Swapping residues in an antibody against a helix-turn-helix regulator

The target is a helix-turn-helix transcriptional regulator from Actinomycetota.

Target sequence: MNTRVVYEVRRGGDMGAAVAAARRDRGLTQAELAEQLGIDRGYLAAIETGRTNRLIEHLLRALRRLGADVTVTWPAAPSAGASRVDR

Starting antibody Fv, with each chain numbered sequentially (H: marks heavy-chain residues, L: light-chain residues, and the target's carry no prefix): VH: QVQLQESGPGLVKPSETLSLTCAVSGYSLTSDEEYGWIRQPPGKGLEWIGSINVNGNTWYNPSLKSRVTISVDTSKNQFSLKLSSVTAADTAVYYCAGLDLDIDGFDNWGQGTLVTVSS VL: QSVLTQPPSVSAAPGQKVTISCSGSSSNIGIFDVSWYQQLPGTAPKLLIYDNNQRPSGIPDRFSGSKSGTSATLGITGLQTGDEADYYCGTTDLSNNSVFGGGTKLEIK

Folding the sequences together gives this model.
């Protein structure tokens, strides 16, 4: 049975919180993910703690007014013995 | 009844740091808002200084960015402004205000406090 | 320096109508919504219009807003002496700045 995490996004900061949760489920540190993305670890930390911008907030507001739900989904962390890297 | 109240010295000497605090009452600081500082020199228009969210992310007016620090203390329900190296050009009424992200507008303003830069 | 351009002043008699323009660019008004603020003499600004044309609770419907392209307009009908104030348009830009117009003084004569 494949289980997916579903993370609801209402504000731009929720996007960064989803990144943090998905990163932890993959067994990655912020330093490891930042290296994979080619960005500064401090910048990733800011994103994960809620950094956003007005364009993101504007788009999310437009979707809410249209009645849309925004979610981020990813495979749940394995319970035991499985790779933490998304396959 | 959300209220914002600026506090701090009304007189600052040139080259020193202007420091103000905005106390928010009637509501806890929220991720649904950003909290801004806007100033108005006597007889002139509004100038946005910068904003902060509850997570401490800041956005600063590029013309002031090198001199501005905005911070938030959610446990005290306050946010603050420091503007370093002031000159007479920094004399203004300073407002704190809440920007509601659902409407993208400053819908709640403090009464304003005059800060005069003079020796 | 004001990124958004407004006329410095407008005037009209009680009962008449005025419009106040706000001219911006494709990187601000062209993308983001416009708000308008009323500043009565000696007071803090107050949100008058948000989302280009929406009124907060307590703002009468004789205040209206519109946006077209990179410009916005505030309309005031049935002018009253209490409408004498400074009016500012505001928006955001692609660099996350909040920006204001230079302000328009409305005189009721």
């Amino acid at each position: 049975m494949n289980t997916r995490v579903v993370y609801e996004v209402r504000r731009g900061g929720d996007m960064g919180a989803a990144v943090a949760a998905a990163r932890r489920d993959r067994g990655l540190t912020q330093a490891e993910l930042a290296e994979q993305l080619g960005i500064d670890r401090g910048y990733l930390a800011a994103i994960e703690t809620g950094r956003t911008n007005r364009l993101i907030e504007h788009l999310l507001r437009a979707l809410r007014r249209l009645g849309a739900d925004v979610t981020v989904t990813w495979p749940a962390a394995p319970s035991a013995g499985a790779s933490r890297v998304d396959r | 009844q959300v209220q914002l109240q600026e506090s701090g010295p009304g007189l600052v000497k040139p080259s020193e740091t202007l420091s103000l605090t905005c106390a928010v009452s009637g509501y806890s600081l929220t991720s649904d808002e950003e909290y801004g500082w806007i100033r108005q020199p006597p007889g002139k228009g509004l100038e946005w200084i910068g904003s902060i969210n509850v997570n401490g992310n800041t956005w600063y007016n590029p013309s002031l960015k090198s001199r501005v620090t905005i911070s938030v203390d959610t446990s005290k329900n306050q946010f603050s402004l420091k503007l370093s190296s002031v000159t007479a050009a920094d004399t203004a009424v300073y407002y704190c205000a809440g920007l509601d992200l659902d409407i993208d507008g400053f819908d709640n303003w403090g009464q304003g406090t005059l800060v005069t830069v003079s020796s | 320096q004001s990124v958004l351009t407004q006329p410095p002043s407008v005037s009209a008699a009680p009962g008449q109508k005025v419009t106040i323009s706000c001219s911006g660019s494709s990187s601000n008004i062209g993308i983001f919504d416009v708000s308008w603020y009323q500043q009565l003499p000696g007071t803090a600004p107050k949100l008058l219009i948000y989302d280009n044309n929406q009124r907060p609770s307590g703002i009468p419907d004789r205040f209206s807003g519109s946006k077209s392209g990179t410009s916005a307009t505030l309309g005031i009908t049935g002018l009253q002496t209490g409408d004498e104030a400074d009016y500012y348009c505001g928006t955001t830009d692609l660099s996350n700045n909040s920006v204001f117009g230079g302000g328009t003084k409305l005189e009721i004569k």

Every structure and outcome here is a computational prediction, not a measurement.

1. Q: Thinking about H:D102P/L:S98G. Worth it? A: Probably not; binding is predicted to fall far below that of the template, the best design so far. In the template, H:D102 in CDR-H3 forms salt bridges with R11 and R64 and a backbone hydrogen bond to R65, while L:S98 in CDR-L3 hydrogen-bonds to R54. The variant has no reliable docked structure. Proline removes the charge and constrains the backbone, and glycine removes the hydroxyl, so either swap could be responsible.

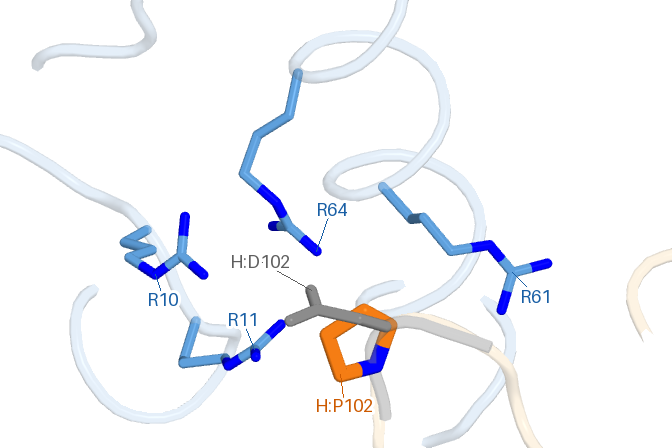
H:D102P overlaid on the template's pose near R10, R11, R61 and R64, with the old side chain in gray, the new one in orange and target residues in blue. Only one of the repeated predictions is pictured each time, with dashes for its possible hydrogen bonds; the text goes by what most predictions agree on, which may be fewer bonds.

2. Q: In what direction, if any, would H:N55K/H:N57F move predicted binding? A: Upward, and this variant becomes the template. In CDR-H2, H:N57 rests against R51 and hydrogen-bonds to its backbone. Phenylalanine gives up that bond but lies across A46, T49, G50 and R51. H:K55 only grazes T49, which the asparagine packed against. The ring's broader coverage is a plausible source of the gain, though the swaps arrive together.

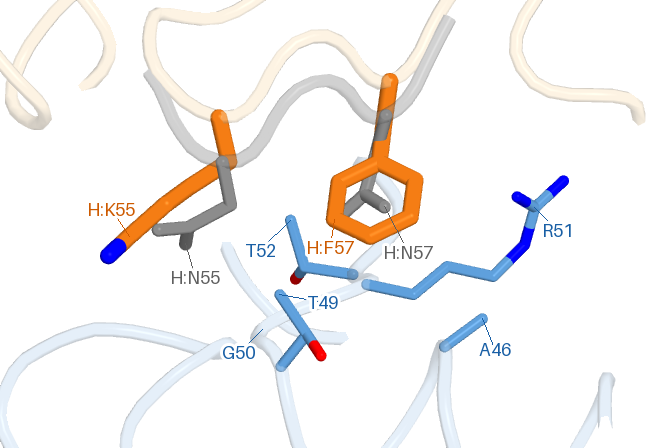
H:N57F and H:N55K beside A46, T49, G50, R51 and T52.

3. Q: Could you assess whether H:E34I/L:N96D makes a better or a worse binder? A: A much worse one, by prediction, with no dependable pose. In the template, H:E34 in CDR-H1 makes a salt bridge with R54, and L:N96 in CDR-L3 packs against N53 and R54 and hydrogen-bonds to the R54 backbone. The variant removes one acid near R54 and adds another, and these contacts alone don't explain the drop.

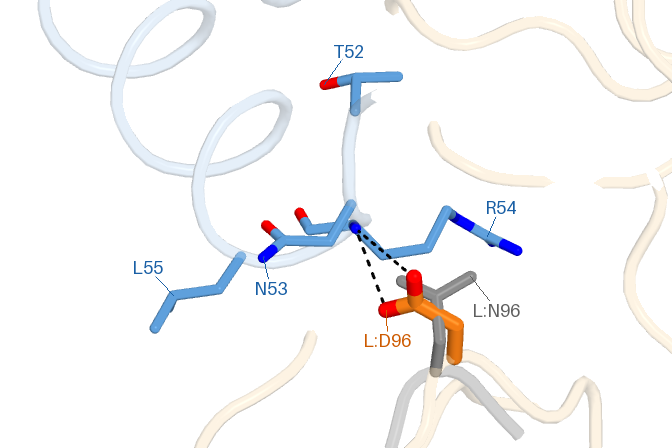
L:N96D with T52, N53, R54 and L55.

4. Q: Rate H:D32K: helps, hurts or neutral? A: It hurts badly in the prediction, and no convincing complex forms. H:D32 in CDR-H1 makes salt bridges with R10 and R11 and also packs against R11. Lysine reverses the charge, probably turning attraction to these arginines into repulsion.

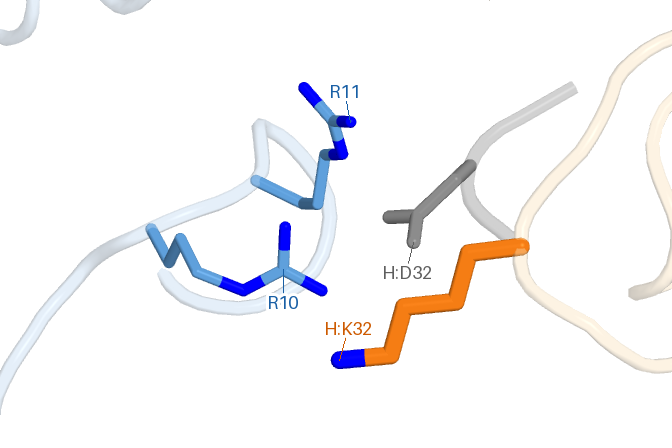
H:D32K superimposed on the template's pose, next to R10 and R11.

5. Q: H:L99W/L:N96D: keep or toss? A: Toss; modelled binding worsens. Tryptophan packs against R54 just as H:L99 in CDR-H3 does, and L:D96 retains the asparagine's contacts with N53 and R54. The losses are elsewhere: the salt bridges from H:D104 to R54 and from H:D32 to R10 disappear. The larger ring may disturb the fit around R54, but it is not tested alone.

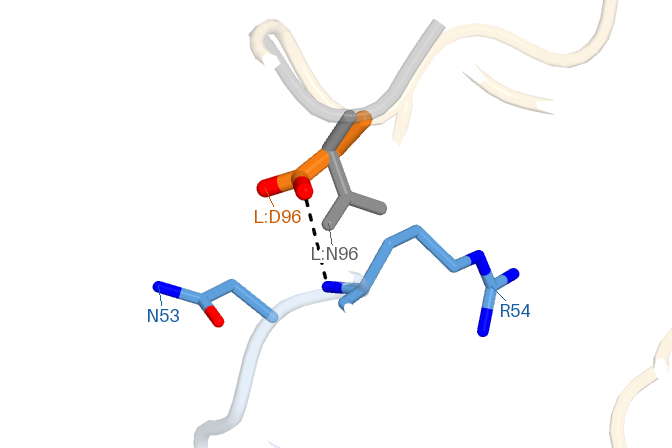
L:N96D next to N53 and R54.

6. Q: Is H:E34I/H:W59E/L:N96D predicted to strengthen the binder's hold? A: Yes, and it takes over as the template. H:W59 in CDR-H2 hardly reaches T52, whereas glutamate forms a salt bridge with R51. H:I34 trades the salt bridge to R54 for packing against it, L:D96 keeps the old contacts, and H:L101 gains packing on R11. Only H:W59E separates this from variant 3, so that swap makes the difference in this background, probably by pairing with R51. Whether the other two help is unresolved.

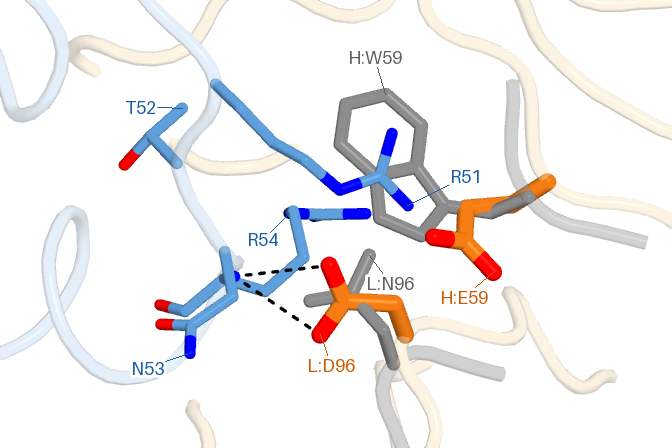
L:N96D and H:W59E with R51, T52, N53 and R54.

7. Q: Considering L:F32A/L:D51Q. Worth a try? A: Probably not; a steep fall in binding is predicted, and the pose becomes uncertain. L:F32 in CDR-L1 covers R54, L55 and H58, and L:D51 in CDR-L2 forms salt bridges with R61 and R65. Alanine is too small to replace the ring and glutamine has no charge, so both may weaken the grip on this helix.

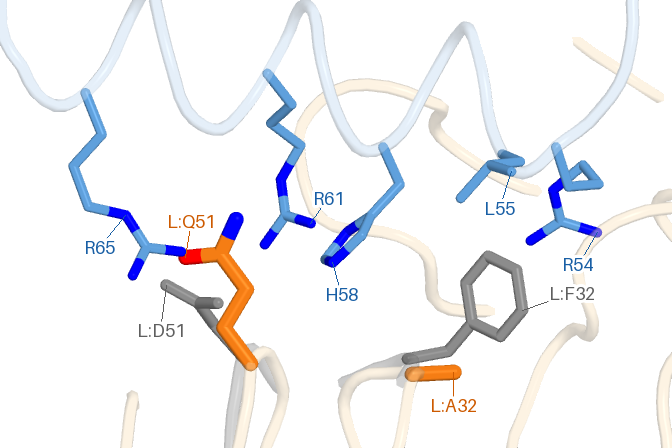
L:F32A and L:D51Q placed on the template's pose, with R54, L55, H58, R61 and R65.

8. Q: Which way, if any, would H:E59W/L:T92W/L:S98A shift predicted binding? A: Sharply downward, with no trustworthy pose. Restoring H:W59 removes the acid that pairs with R51. In CDR-L3, L:T92 packs against R54 and hydrogen-bonds to it, so tryptophan replaces a small polar partner with a bulky ring. L:S98 only brushes R54 in this template. The reversal at H:59 could be enough by itself, since it restores the heavy chain of variant 3.

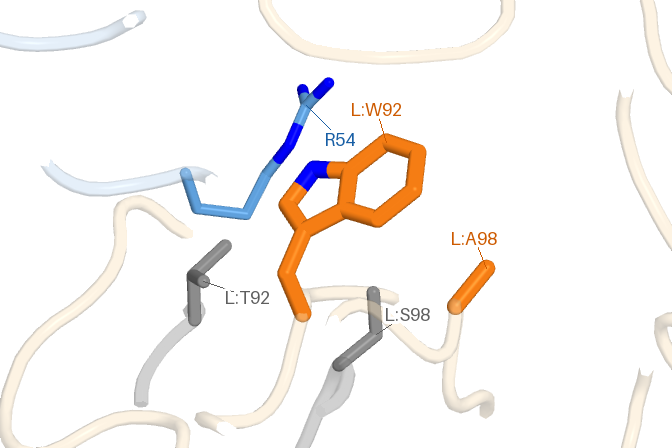
L:T92W and L:S98A around R54.

9. Q: Does H:D102S/L:T92S make this a better or a worse binder? A: A worse one, according to the model. H:D102 has salt bridges with R10, R11 and R64, while serine offers just a backbone hydrogen bond to R61. L:S92 preserves the threonine's contacts with R54. Elsewhere, H:E59 switches from R51 to R54, L:N97 and L:S98 gain hydrogen bonds to R54, H:I34 comes off it, and H:D32 loses R10. The missing charge at H:102 is the likelier cause, and the new bonds apparently don't compensate.

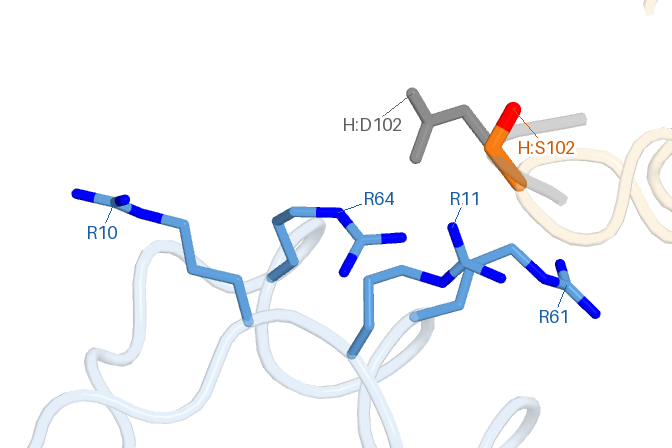
H:D102S among R10, R11, R61 and R64.

10. Q: How does H:N53D rate: helpful, harmful or neutral? A: Helpful, the prediction says, making it the new template. H:N53 in CDR-H2 has no consistent contact with the target. Aspartate packs against T52 and hydrogen-bonds to both its side chain and its backbone. Nearby, H:I34 gains packing on T52, H:K55 settles against T49 and H:T58 makes a backbone hydrogen bond to R51, although H:F57 loses G50. The carboxylate, a strong hydrogen-bond acceptor, seems to anchor this target loop.

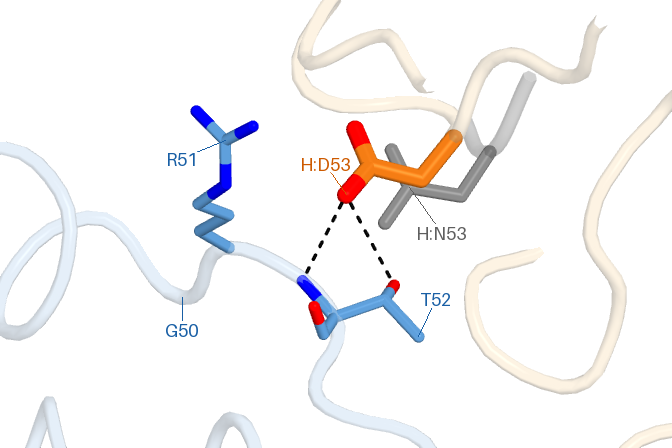
H:N53D beside G50, R51 and T52.

11. Q: Keep or toss H:F57N/L:T92W? A: Toss; expected binding is far poorer, and the model finds no secure placement. Asparagine takes away the ring lying on A46, T49 and R51, while tryptophan removes the hydroxyl that L:T92 offers R54 and may crowd it. Neither swap can be singled out.

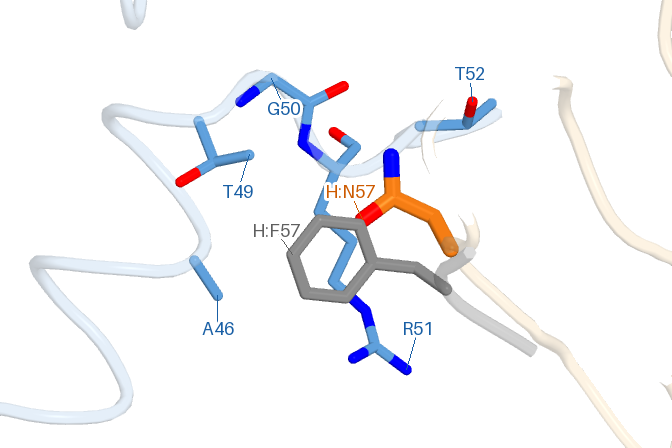
H:F57N mapped onto the template's pose, with A46, T49, G50, R51 and T52.

12. Q: Does H:S31P/H:I34L/H:F57N tighten the modelled hold on the target? A: No, it gets much weaker. In CDR-H1, proline skims R11 as serine does, and leucine keeps isoleucine's packing on T52 and R54. H:N57, however, retains only R51, giving up A46 and T49. H:D53 also loses its packing and backbone bond with T52, and H:K55 leaves T49. That points toward the missing ring, without clearing the other swaps.

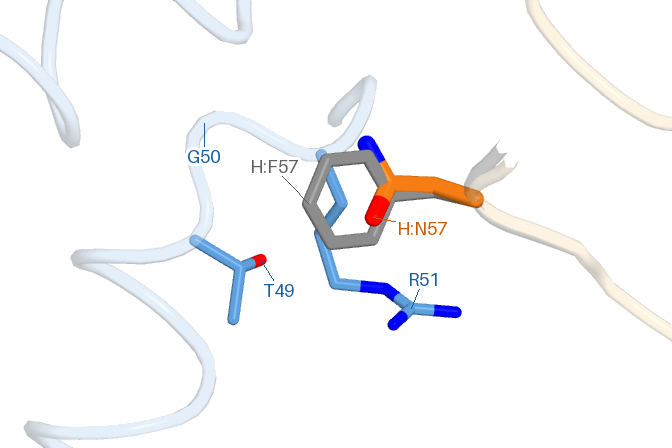
H:F57N near T49, G50 and R51, with the template binder overlaid on the variant's pose.

13. Q: What about H:F57I? Worth making? A: Probably not; a large loss of binding is predicted. Isoleucine misses A46 and makes only glancing contact with T49 and R51. Both H:I34 and H:D53 stop packing on T52, and H:D53 loses its bond to that residue's backbone. This lone swap suggests that hydrophobicity is not enough: the long, flat ring seems to support its neighbors' contacts too.

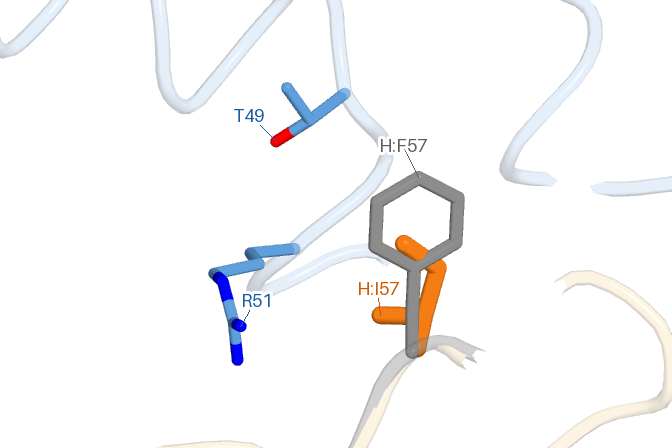
H:F57I near T49 and R51, with the template binder superimposed on the variant's pose.

14. Q: Where would H:K55Q/H:F57E take predicted binding? A: A long way down, leaving no credible docked pose. In the template, H:K55 rests on T49 and H:F57 spans A46, T49 and R51. Glutamate might seem a match for R51, but it cannot supply the ring's flat surface. That reading fits the other replacements at H:57, though H:K55Q may contribute.

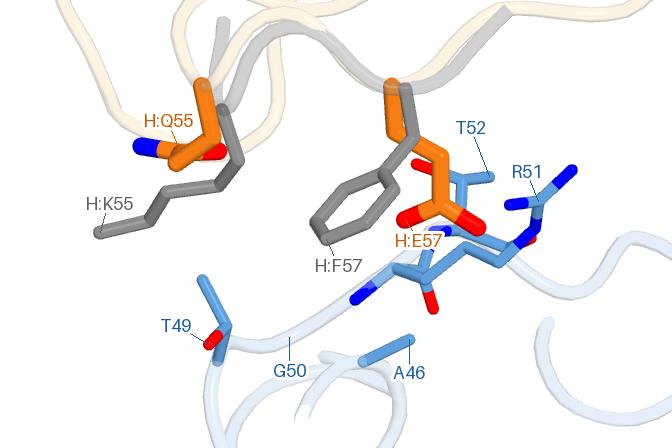
H:F57E and H:K55Q set onto the template's pose, with A46, T49, G50, R51 and T52.

15. Q: Better or worse binder with L:I31M/L:S98I? A: Far worse, as computed. L:I31 in CDR-L1 makes a backbone hydrogen bond to H58, whereas methionine only lightly touches L55 and H58. Isoleucine cannot replace the hydrogen bond from L:S98 to R54. H:F57 regains G50, but H:I34 loses T52 and R54, and H:D53 loses the T52 backbone. Changes this far into the heavy chain suggest that the whole binder shifts.

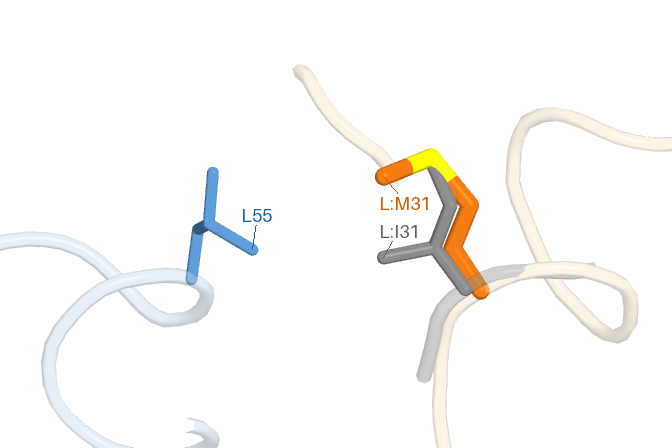
L:I31M beside L55.

The best design overall is variant 10, which carries H:E34I/H:N53D/H:N55K/H:N57F/H:W59E/L:N96D. Its interface is modelled with confidence, and it is predicted to bind far better than the starting antibody.

Its sequence: VH: QVQLQESGPGLVKPSETLSLTCAVSGYSLTSDEIYGWIRQPPGKGLEWIGSIDVKGFTEYNPSLKSRVTISVDTSKNQFSLKLSSVTAADTAVYYCAGLDLDIDGFDNWGQGTLVTVSS VL: QSVLTQPPSVSAAPGQKVTISCSGSSSNIGIFDVSWYQQLPGTAPKLLIYDNNQRPSGIPDRFSGSKSGTSATLGITGLQTGDEADYYCGTTDLSDNSVFGGGTKLEIK

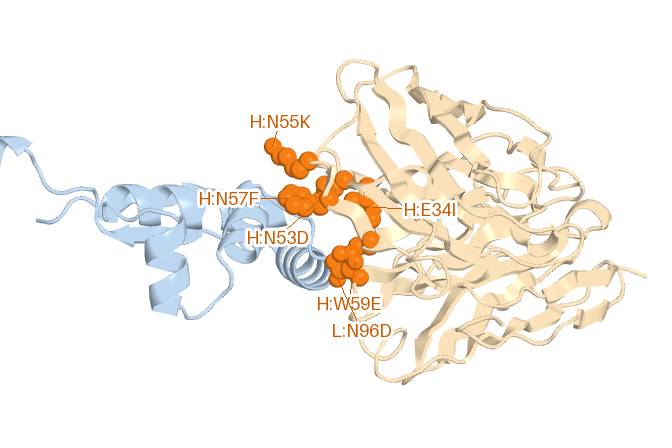
The complete final complex, with the target in pale blue, the binder in pale orange and side chains that differ from the start as orange spheres.

For this arginine-rich target, the predictions favor well-placed acids: H:D32 at R11, H:D102 at R11 and R64, H:E59 at R51, H:D104 at R54 and R61, and L:D51 at R65. Around the G50 to N53 loop, they favor a flat aromatic at H:57 and an aspartate at H:53 to hydrogen-bond with T52. R54 sits among the aliphatic H:I34 and H:L99, the ring of L:F32, and the small polar L:T92, L:D96 and L:S98, so it appears to suit a mix of packing and hydrogen bonds.

The clearest things to avoid are a positive charge at H:32 and a smaller, nonaromatic side chain at H:57. Combined swaps also argue, less directly, against removing the acids at H:59, H:102 or L:51, shrinking L:F32, replacing L:I31 or L:S98, or putting tryptophan at H:99 or L:92 beside R54.